Interviewer: What is the target, and where does the binder sit on it?

Designer: It is an antibiotic biosynthesis monooxygenase from Actinomycetes. The binder is a nanobody, modelled against a helical stretch and the strands and loop beside it. All structures and outcomes here come from computation, with nothing measured in an experiment.

Interviewer: The target sequence is: MTFIQIVEMRSRNIDELRALYERWEQATEGTATLRRSILTQNRNDPHQVTIIAFFDSYEAAMQNSRLPETTALAGKAAALAEGPLAFHDLDVLDEHPGTTRVSP

The starting nanobody is: QVQLQESGGGLVQAGGSLRLSCAASGSTSSLNFMGWYRQAPGKQRELVAVIFGSESAYADSVKGRFTISRDNAKNTVYLQMDSLRPEDTAVYYCNAGISALSRDQYWGQGTQVTVSS

Folding the sequences together gives this model.
Amino acid sequence: MTFIQIVEMRSRNIDELRALYERWEQATEGTATLRRSILTQNRNDPHQVTIIAFFDSYEAAMQNSRLPETTALAGKAAALAEGPLAFHDLDVLDEHPGTTRVSP
Amino acid sequence: QVQLQESGGGLVQAGGSLRLSCAASGSTSSLNFMGWYRQAPGKQRELVAVIFGSESAYADSVKGRFTISRDNAKNTVYLQMDSLRPEDTAVYYCNAGISALSRDQYWGQGTQVTVSS
Repeated sequence: MTFIQIVEMRSRNIDELRALYERWEQATEGTATLRRSILTQNRNDPHQVTIIAFFDSYEAAMQNSRLPETTALAGKAAALAEGPLAFHDLDVLDEHPGTTRVSP
Repeated sequence: QVQLQESGGGLVQAGGSLRLSCAASGSTSSLNFMGWYRQAPGKQRELVAVIFGSESAYADSVKGRFTISRDNAKNTVYLQMDSLRPEDTAVYYCNAGISALSRDQYWGQGTQVTVSS
């Protein structure tokens, strides 16, 4: 069952967050269970950052969260934040493809 | 199964120094990180410093003034706080954990630090 973790934070240090993720990705090549990660910035509040992380299951996400490199990432990300991080752990119930017309 | 005990808080004049200690007991061999948060009255709890392996990270507001260190033989983490300011006044909480998950983390009861002008 697909699992999503959403992390919300405020940060003035988005370029440093990007660099942090890149170092994490290199350090976890071959061991990470993360399928996809999306880093976003709120259009109307540019210091509001939302990260959407995709895993094949809750268990895969727990395996990833216990990697030493992921624990380090969490600590470094918290240091780049203003205020607390908020976490949302979500089981995907349904996924529906869009109906957008595909142009040739 | 991990208990954290803070010590070293108190009253200090601005520009002074304090050293906080946090001793971990219980099943400490699985801990991946230890660190410090603080909470001032009417404010949200915020990260101060964290140590994991040989690396550490600091909130911008304390960089250059605070130093986190760990004594693995004693399962103890320290926060050396120099050049203290009135805005550093808060309850300081020790935090340690196995992972980023809240259920895998442990918290101390807090120690008050008060910086007078």

Numbering runs sequentially along each chain, without an antibody scheme. What holds them together at first?

Designer: In the binder's CDR2, Val50 and Phe52 lie against the target helix around Gly75, and Glu55 forms a salt bridge with target Lys76. CDR1's Phe33 meets target Thr71, framework Leu47 and Gln44 cover target Ala78, Ala79 and Pro84, and CDR3 reaches target Met62, Ser65 and Arg66. Every replacement is made in the binder and judged against the incumbent, the best design so far.

Interviewer: The first trial pairs Val50 to Tyr in CDR2 with Leu101 to Phe in CDR3. What happens?

Designer: Predicted binding is reduced, and the starting design stays. Val50 rests on target Gly75 and Leu101 on target Met62, but the variant has no reliable pose. Either larger ring might crowd the interface, and this trial cannot separate them.

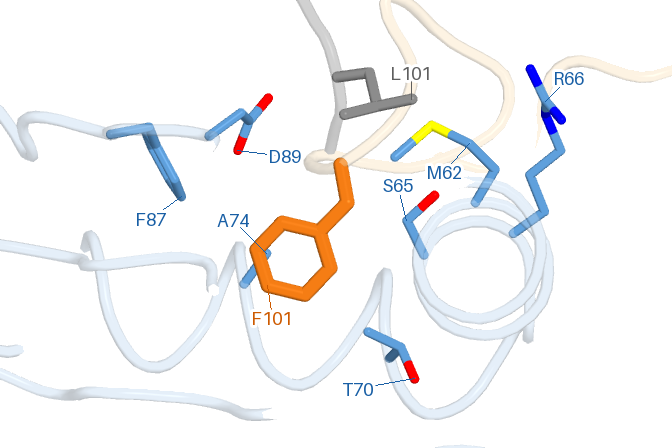
Leu101 to Phe, laid onto the earlier pose near target Met62 and Phe87, with the old side chain gray, the new one orange and target residues blue. These views use one predicted model apiece and draw its polar contacts as dashes; a bond that most other predictions lack is treated as absent in the text.

Interviewer: What about Ser102 to Thr, in CDR3?

Designer: That improves predicted binding and becomes the incumbent. Serine has no lasting contact, whereas threonine, with its extra methyl group, packs against target Met62. The binder shifts, and the Leu101 backbone gains a hydrogen bond to target Gln5. These gains apparently outweigh Leu101 leaving Met62 and binder Ala57 leaving target Lys76.

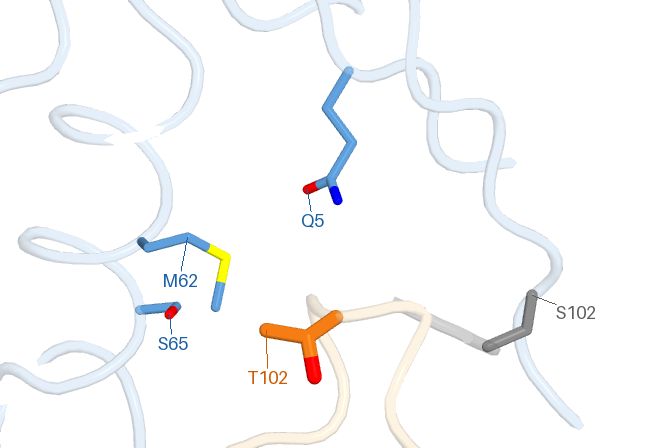
Ser102 to Thr, with the old binder laid onto the new pose, near target Gln5, Met62 and Ser65.

Interviewer: And Asn32 to Arg, in CDR1?

Designer: Predicted binding is reduced, so Asn32 stays. Asparagine only grazes target Thr71, and with arginine the complex cannot be placed with confidence. A long, positive side chain may be unwelcome so near target Arg66.

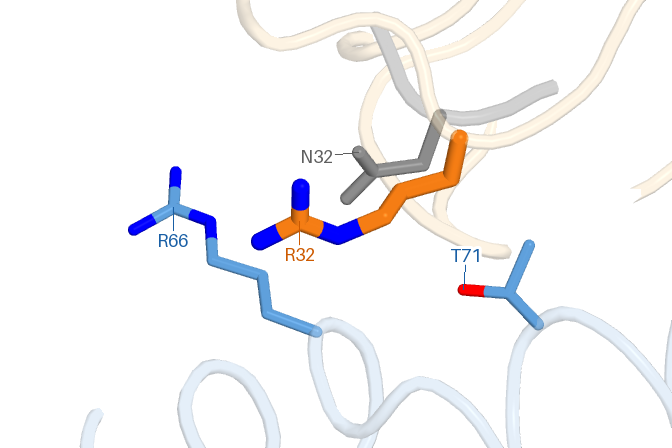
Asn32 to Arg beside target Arg66 and Thr71.

Interviewer: How does Phe52 to Gln fare in CDR2?

Designer: It greatly reduces predicted binding and is dropped. The ring spreads over target Thr71, Ala72, Gly75 and Lys76, while glutamine yields no dependable pose. Glycine and alanine leave a shallow patch on the helix, which probably suits a broad hydrophobic face better than a flexible amide.

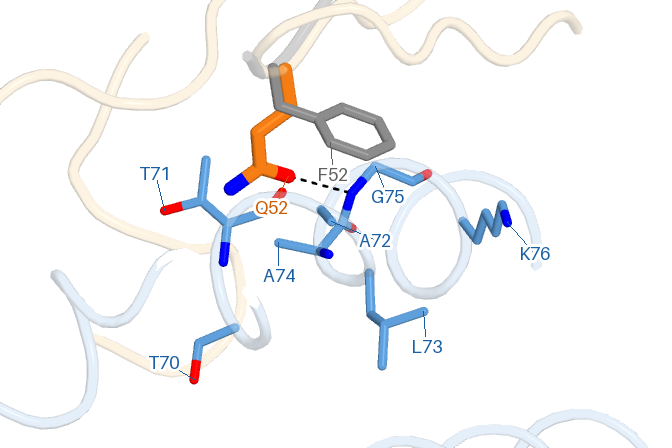
Phe52 to Gln against target Thr71, Ala72, Gly75 and Lys76.

Interviewer: Next come Ser99 to His and Arg103 to Asn, together in CDR3.

Designer: Predicted binding is improved, and both are kept. Ser99 only brushes target Ser65, while histidine hydrogen bonds to it and also packs against target Thr71 and Ala74. Arg103 lies against target Phe87 and Asp89; asparagine keeps the Phe87 contact and adds a hydrogen bond to its backbone. Each plausibly helps, but the credit belongs to the pair.

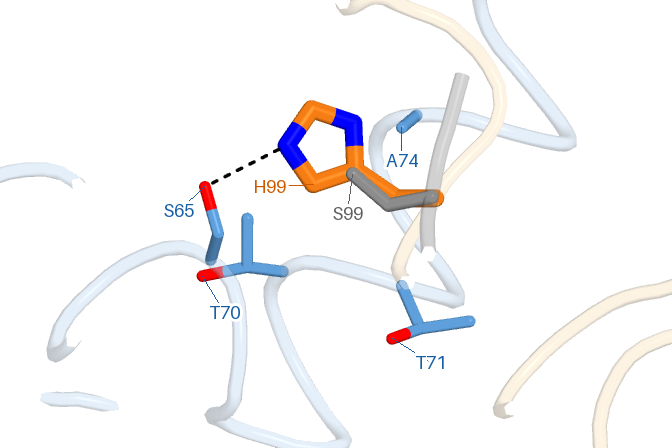
Ser99 to His among target Ser65, Thr70, Thr71 and Ala74.

Interviewer: What does Leu101 to Arg do?

Designer: It reduces predicted binding, and the incumbent stands. Leucine now nestles among target Val7, Ala74, Ala78, Leu85 and Phe87, a hydrophobic patch between helix and strands. Arginine keeps only Phe87 of these, reaching instead to target Met62 and forming a salt bridge with target Asp89. The pose moves, and binder Phe52 loses target Lys76. The new charge pair seems a poor trade for that packing.

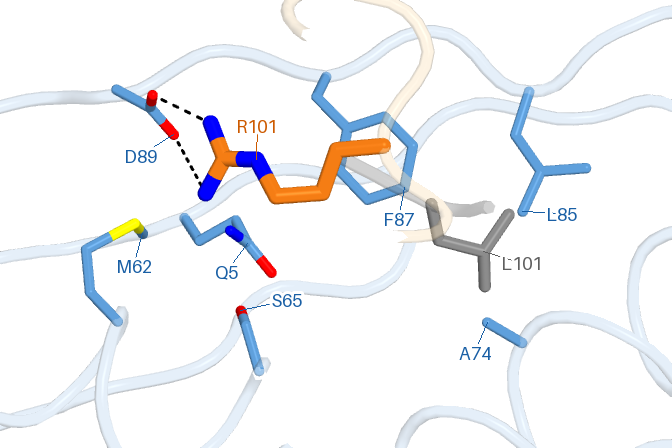
Leu101 to Arg near target Met62, Ala74, Phe87 and Asp89.

Interviewer: And Leu101 to Asn?

Designer: Again predicted binding is reduced, so leucine remains. The binder shifts, and Asn101 makes a backbone hydrogen bond to target Gln5, but of the hydrophobic patch it touches only Phe87. A short polar side chain probably covers too little of that surface.

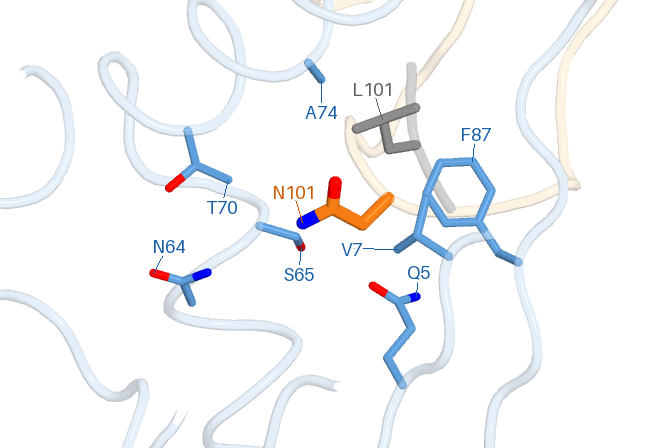
Leu101 to Asn near target Gln5, Val7, Ala74 and Phe87.

Interviewer: What comes of Ala59 to Pro, at the end of CDR2?

Designer: Improved predicted binding makes this the new incumbent. Both residues just skim target Ala79, so the contacts do not explain it. Proline restricts the backbone and might steady a useful local shape.

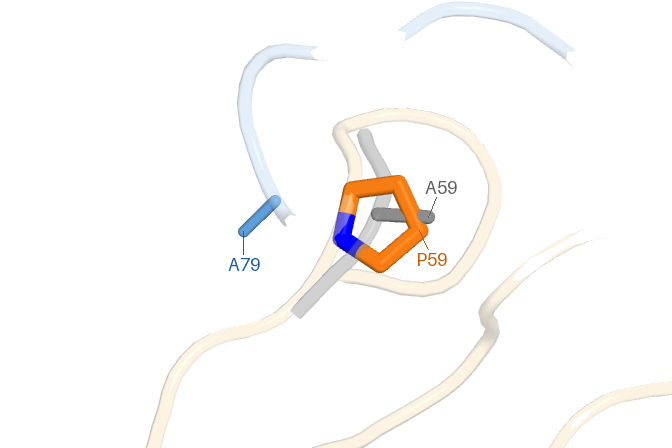
Ala59 to Pro beside target Ala79.

Interviewer: Then Glu55 to Arg, also in CDR2?

Designer: The reduction in predicted binding is large, and Glu55 stays. Its salt bridge with target Lys76 gives way to a variant with no trustworthy pose. The likely cause is charge reversal, which turns attraction into repulsion.

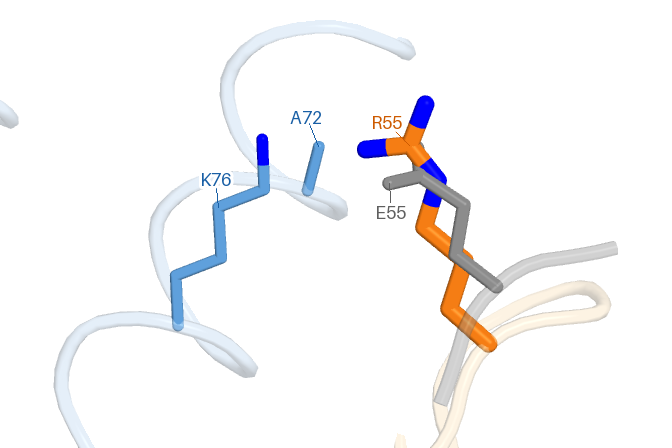
Glu55 to Arg near target Ala72 and Lys76.

Interviewer: How about Pro59 to Leu?

Designer: Predicted binding is sharply reduced, so proline is retained. Leucine loses the faint touch on target Ala79. Elsewhere, binder Asn32 leaves target Thr71, binder Glu46 leaves target Gly83, and Asn103 loses its hydrogen bond to target Phe87. Such scattered losses suggest that position 59 influences how the whole binder sits.

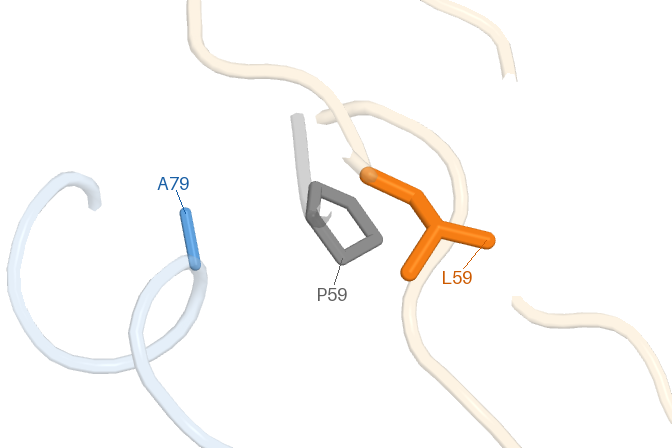
Pro59 to Leu beside target Ala79.

Interviewer: The next trial combines Leu101 to Lys with Asn103 to Gln.

Designer: Together they greatly reduce predicted binding, and neither is kept. Glutamine preserves asparagine's contacts with target Phe87. Lysine forms a salt bridge with target Asp89 but abandons target Val7, Ala74 and Ala78, and the pose shifts. The resemblance to arginine casts suspicion on lysine, though glutamine may contribute.

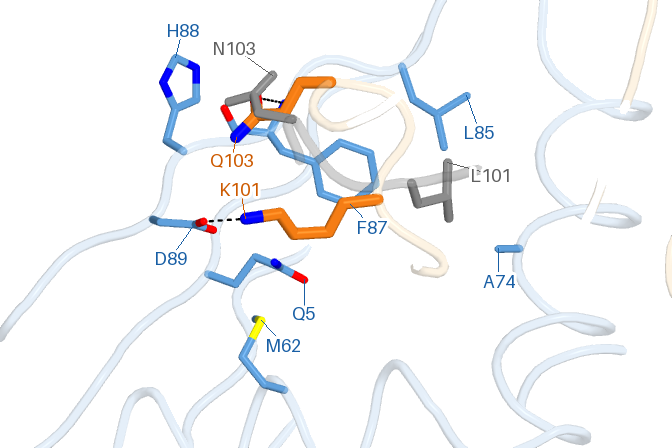
Leu101 to Lys and Asn103 to Gln near target Ala74, Phe87 and Asp89.

Interviewer: What of Pro59 to Glu?

Designer: Predicted binding is much reduced, leaving the incumbent in place. Glutamate finds no steady partner, and the binder settles differently, gaining some contacts while its Asn32, Gln44 and Glu46 lose theirs. Since leucine also fares badly, longer side chains or the loss of proline's rigidity seem likelier causes than charge alone.

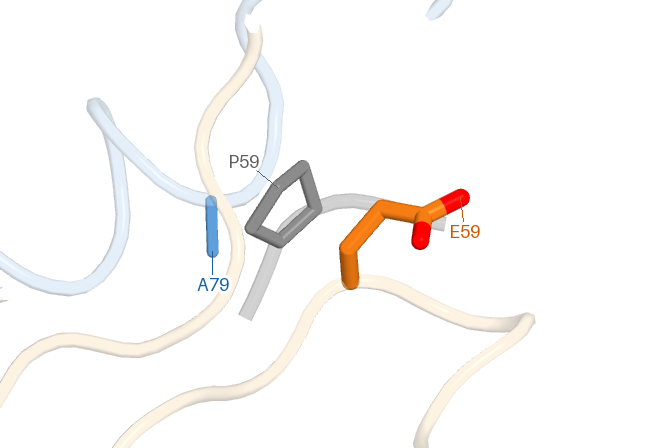
Pro59 to Glu beside target Ala79.

Interviewer: And Leu101 to Phe, this time alone?

Designer: Predicted binding is improved, and Phe101 is carried forward. In a shifted pose, the ring keeps target Ala74 and Phe87 and exchanges target Val7 and Ala78 for Thr70 and Leu73, while its backbone hydrogen bonds to target Gln5. Binder Phe33, Ala57 and His99 gain contacts, although others lapse. A larger hydrophobic side chain appears to suit this patch. That makes Val50 to Tyr the suspect in the first trial, but the surrounding binder has changed since then.

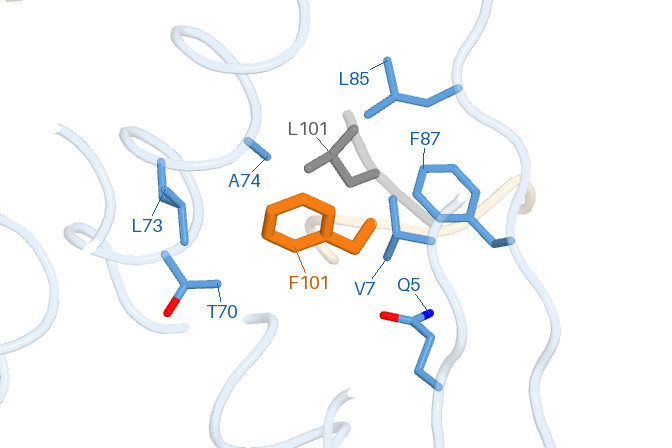
Leu101 to Phe among target Gln5, Thr70, Leu73, Ala74 and Phe87.

Interviewer: What happens with Ile98 to Leu plus His99 to Tyr, in CDR3?

Designer: The pair is discarded, with predicted binding greatly reduced. Leucine loses isoleucine's contact with target Arg66. Tyrosine still touches target Met62 and Arg66 but lacks histidine's packing and hydrogen bond at target Ser65. The backbone of binder Ala100 bonds to Ser65 instead, apparently without making up the loss. Neither replacement can be blamed alone.

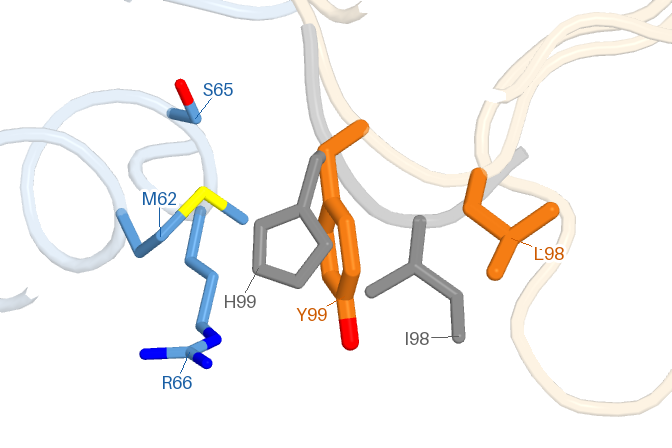
Ile98 to Leu and His99 to Tyr near target Met62, Ser65 and Arg66.

Interviewer: And the binder's Tyr58 to Asn, in CDR2?

Designer: This reduces predicted binding, so tyrosine stays. Either residue hardly reaches target Ala79. Binder Asn32 gains target Thr71 while Ile98 loses target Arg66, which offers no clear explanation. The ring may support the binder's own structure.

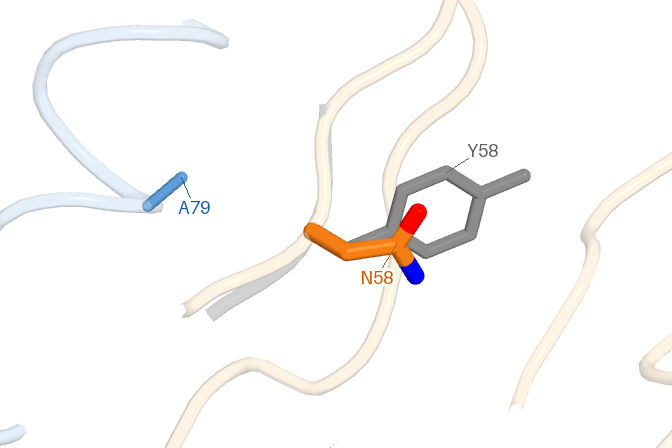
Tyr58 to Asn beside target Ala79.

Interviewer: Next door, Ala57 to Tyr?

Designer: Predicted binding is heavily reduced, and alanine remains. Alanine simply rests on target Lys76. Tyrosine adds a hydrogen bond to it and reaches target Ala72, but binder Phe52 loses Lys76 and the Glu55 salt bridge breaks. The bulky newcomer seems to displace more valuable interactions than it supplies.

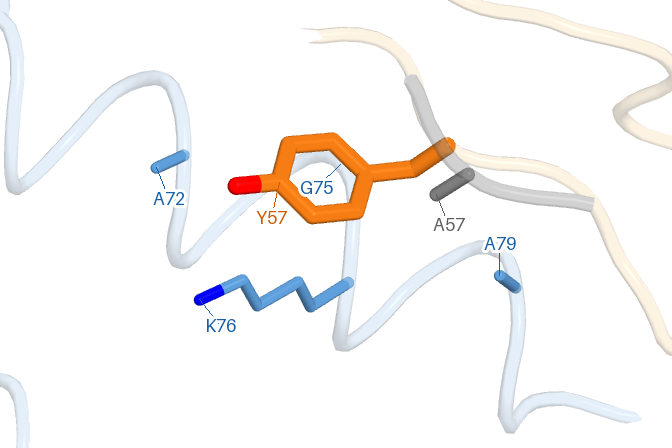
Ala57 to Tyr near target Ala72, Gly75, Lys76 and Ala79.

Interviewer: What does Asn32 to Ala give?

Designer: It gives improved predicted binding and a new incumbent. Asparagine grazes target Arg66 and Thr71, and alanine only Thr71. Binder Asn103 regains its hydrogen bond to the target Phe87 backbone, while Ile98 loses its packing on Arg66. Taken with the arginine result, this suggests a small side chain lets the binder settle better.

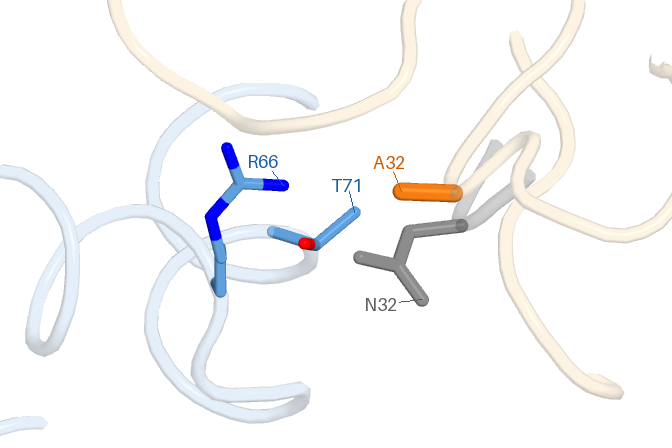
Asn32 to Ala beside target Arg66 and Thr71.

Interviewer: How does Ile98 to Gln compare?

Designer: Predicted binding is essentially unchanged, and Ile98 is kept. By now isoleucine scarcely meets target Arg66, and glutamine has no persistent contact, so there is probably little to lose here.

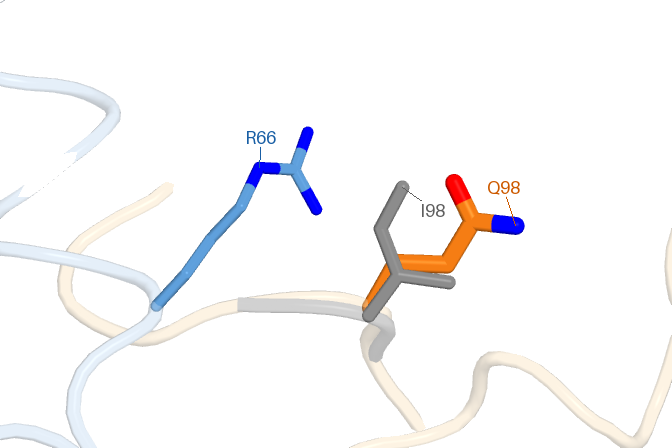
Ile98 to Gln beside target Arg66.

Interviewer: And Phe52 to Leu?

Designer: Predicted binding is reduced, so Phe52 stays. Leucine still covers target Thr71, Ala72 and Gly75 but no longer reaches Lys76. It does less harm than glutamine did in an earlier incumbent, suggesting that hydrophobic character helps and the ring's breadth adds more.

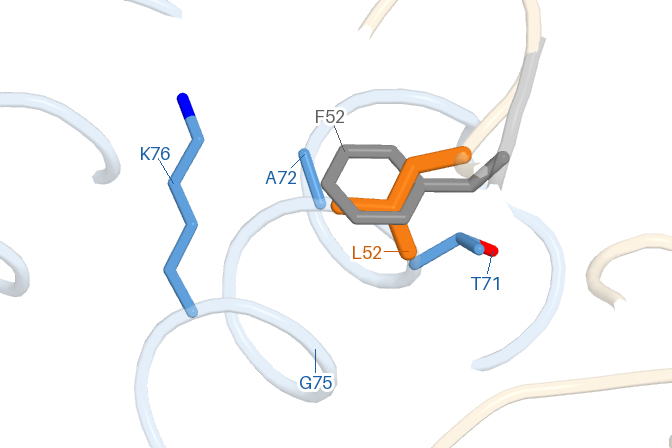
Phe52 to Leu against target Thr71, Ala72, Gly75 and Lys76.

Interviewer: Which design is best overall?

Designer: The one carrying Asn32 to Ala, Ala59 to Pro, Ser99 to His, Leu101 to Phe, Ser102 to Thr and Arg103 to Asn. Its predicted binding is greatly improved over the start, and its interface is modelled with confidence.

Its sequence is: QVQLQESGGGLVQAGGSLRLSCAASGSTSSLAFMGWYRQAPGKQRELVAVIFGSESAYPDSVKGRFTISRDNAKNTVYLQMDSLRPEDTAVYYCNAGIHAFTNDQYWGQGTQVTVSS

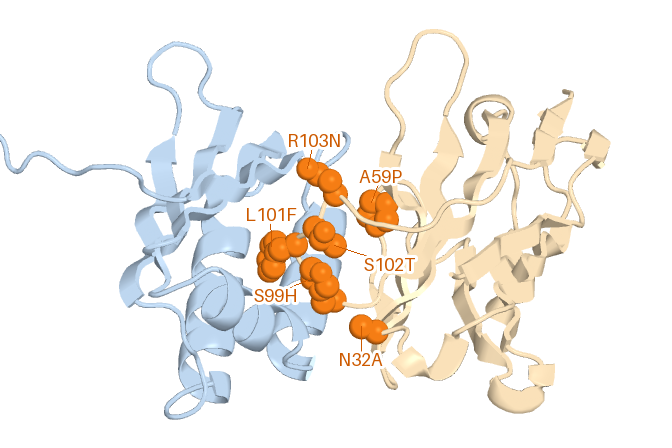
The whole final complex, with the target pale blue, the binder pale orange and side chains that differ from the start as orange spheres.

Interviewer: So what does this target want from a binder?

Designer: The predictions favor hydrophobic cover in two places: binder Phe52 across the target helix from Thr71 to Lys76, and Phe101 against target Thr70, Leu73, Ala74 and Phe87. Binder Phe33, Leu47 and Val50 extend the packing along the helix. Polar anchors surround this, with acidic Glu55 facing target Lys76, His99 bonding to target Ser65, and Asn103 bonding to the target Phe87 backbone. The predictions also favor alanine at binder positions 32 and 57, tyrosine at 58, proline at 59 and threonine at 102, though several of these make little direct contact in the final model.

They argue against polar or charged side chains at binder position 101, anything smaller or more polar at 52, positive charge at 32 or 55, and bulk at 57 or 59. On this target, a new salt bridge or hydrogen bond is not expected to pay if it costs the hydrophobic packing or the pairing with Lys76.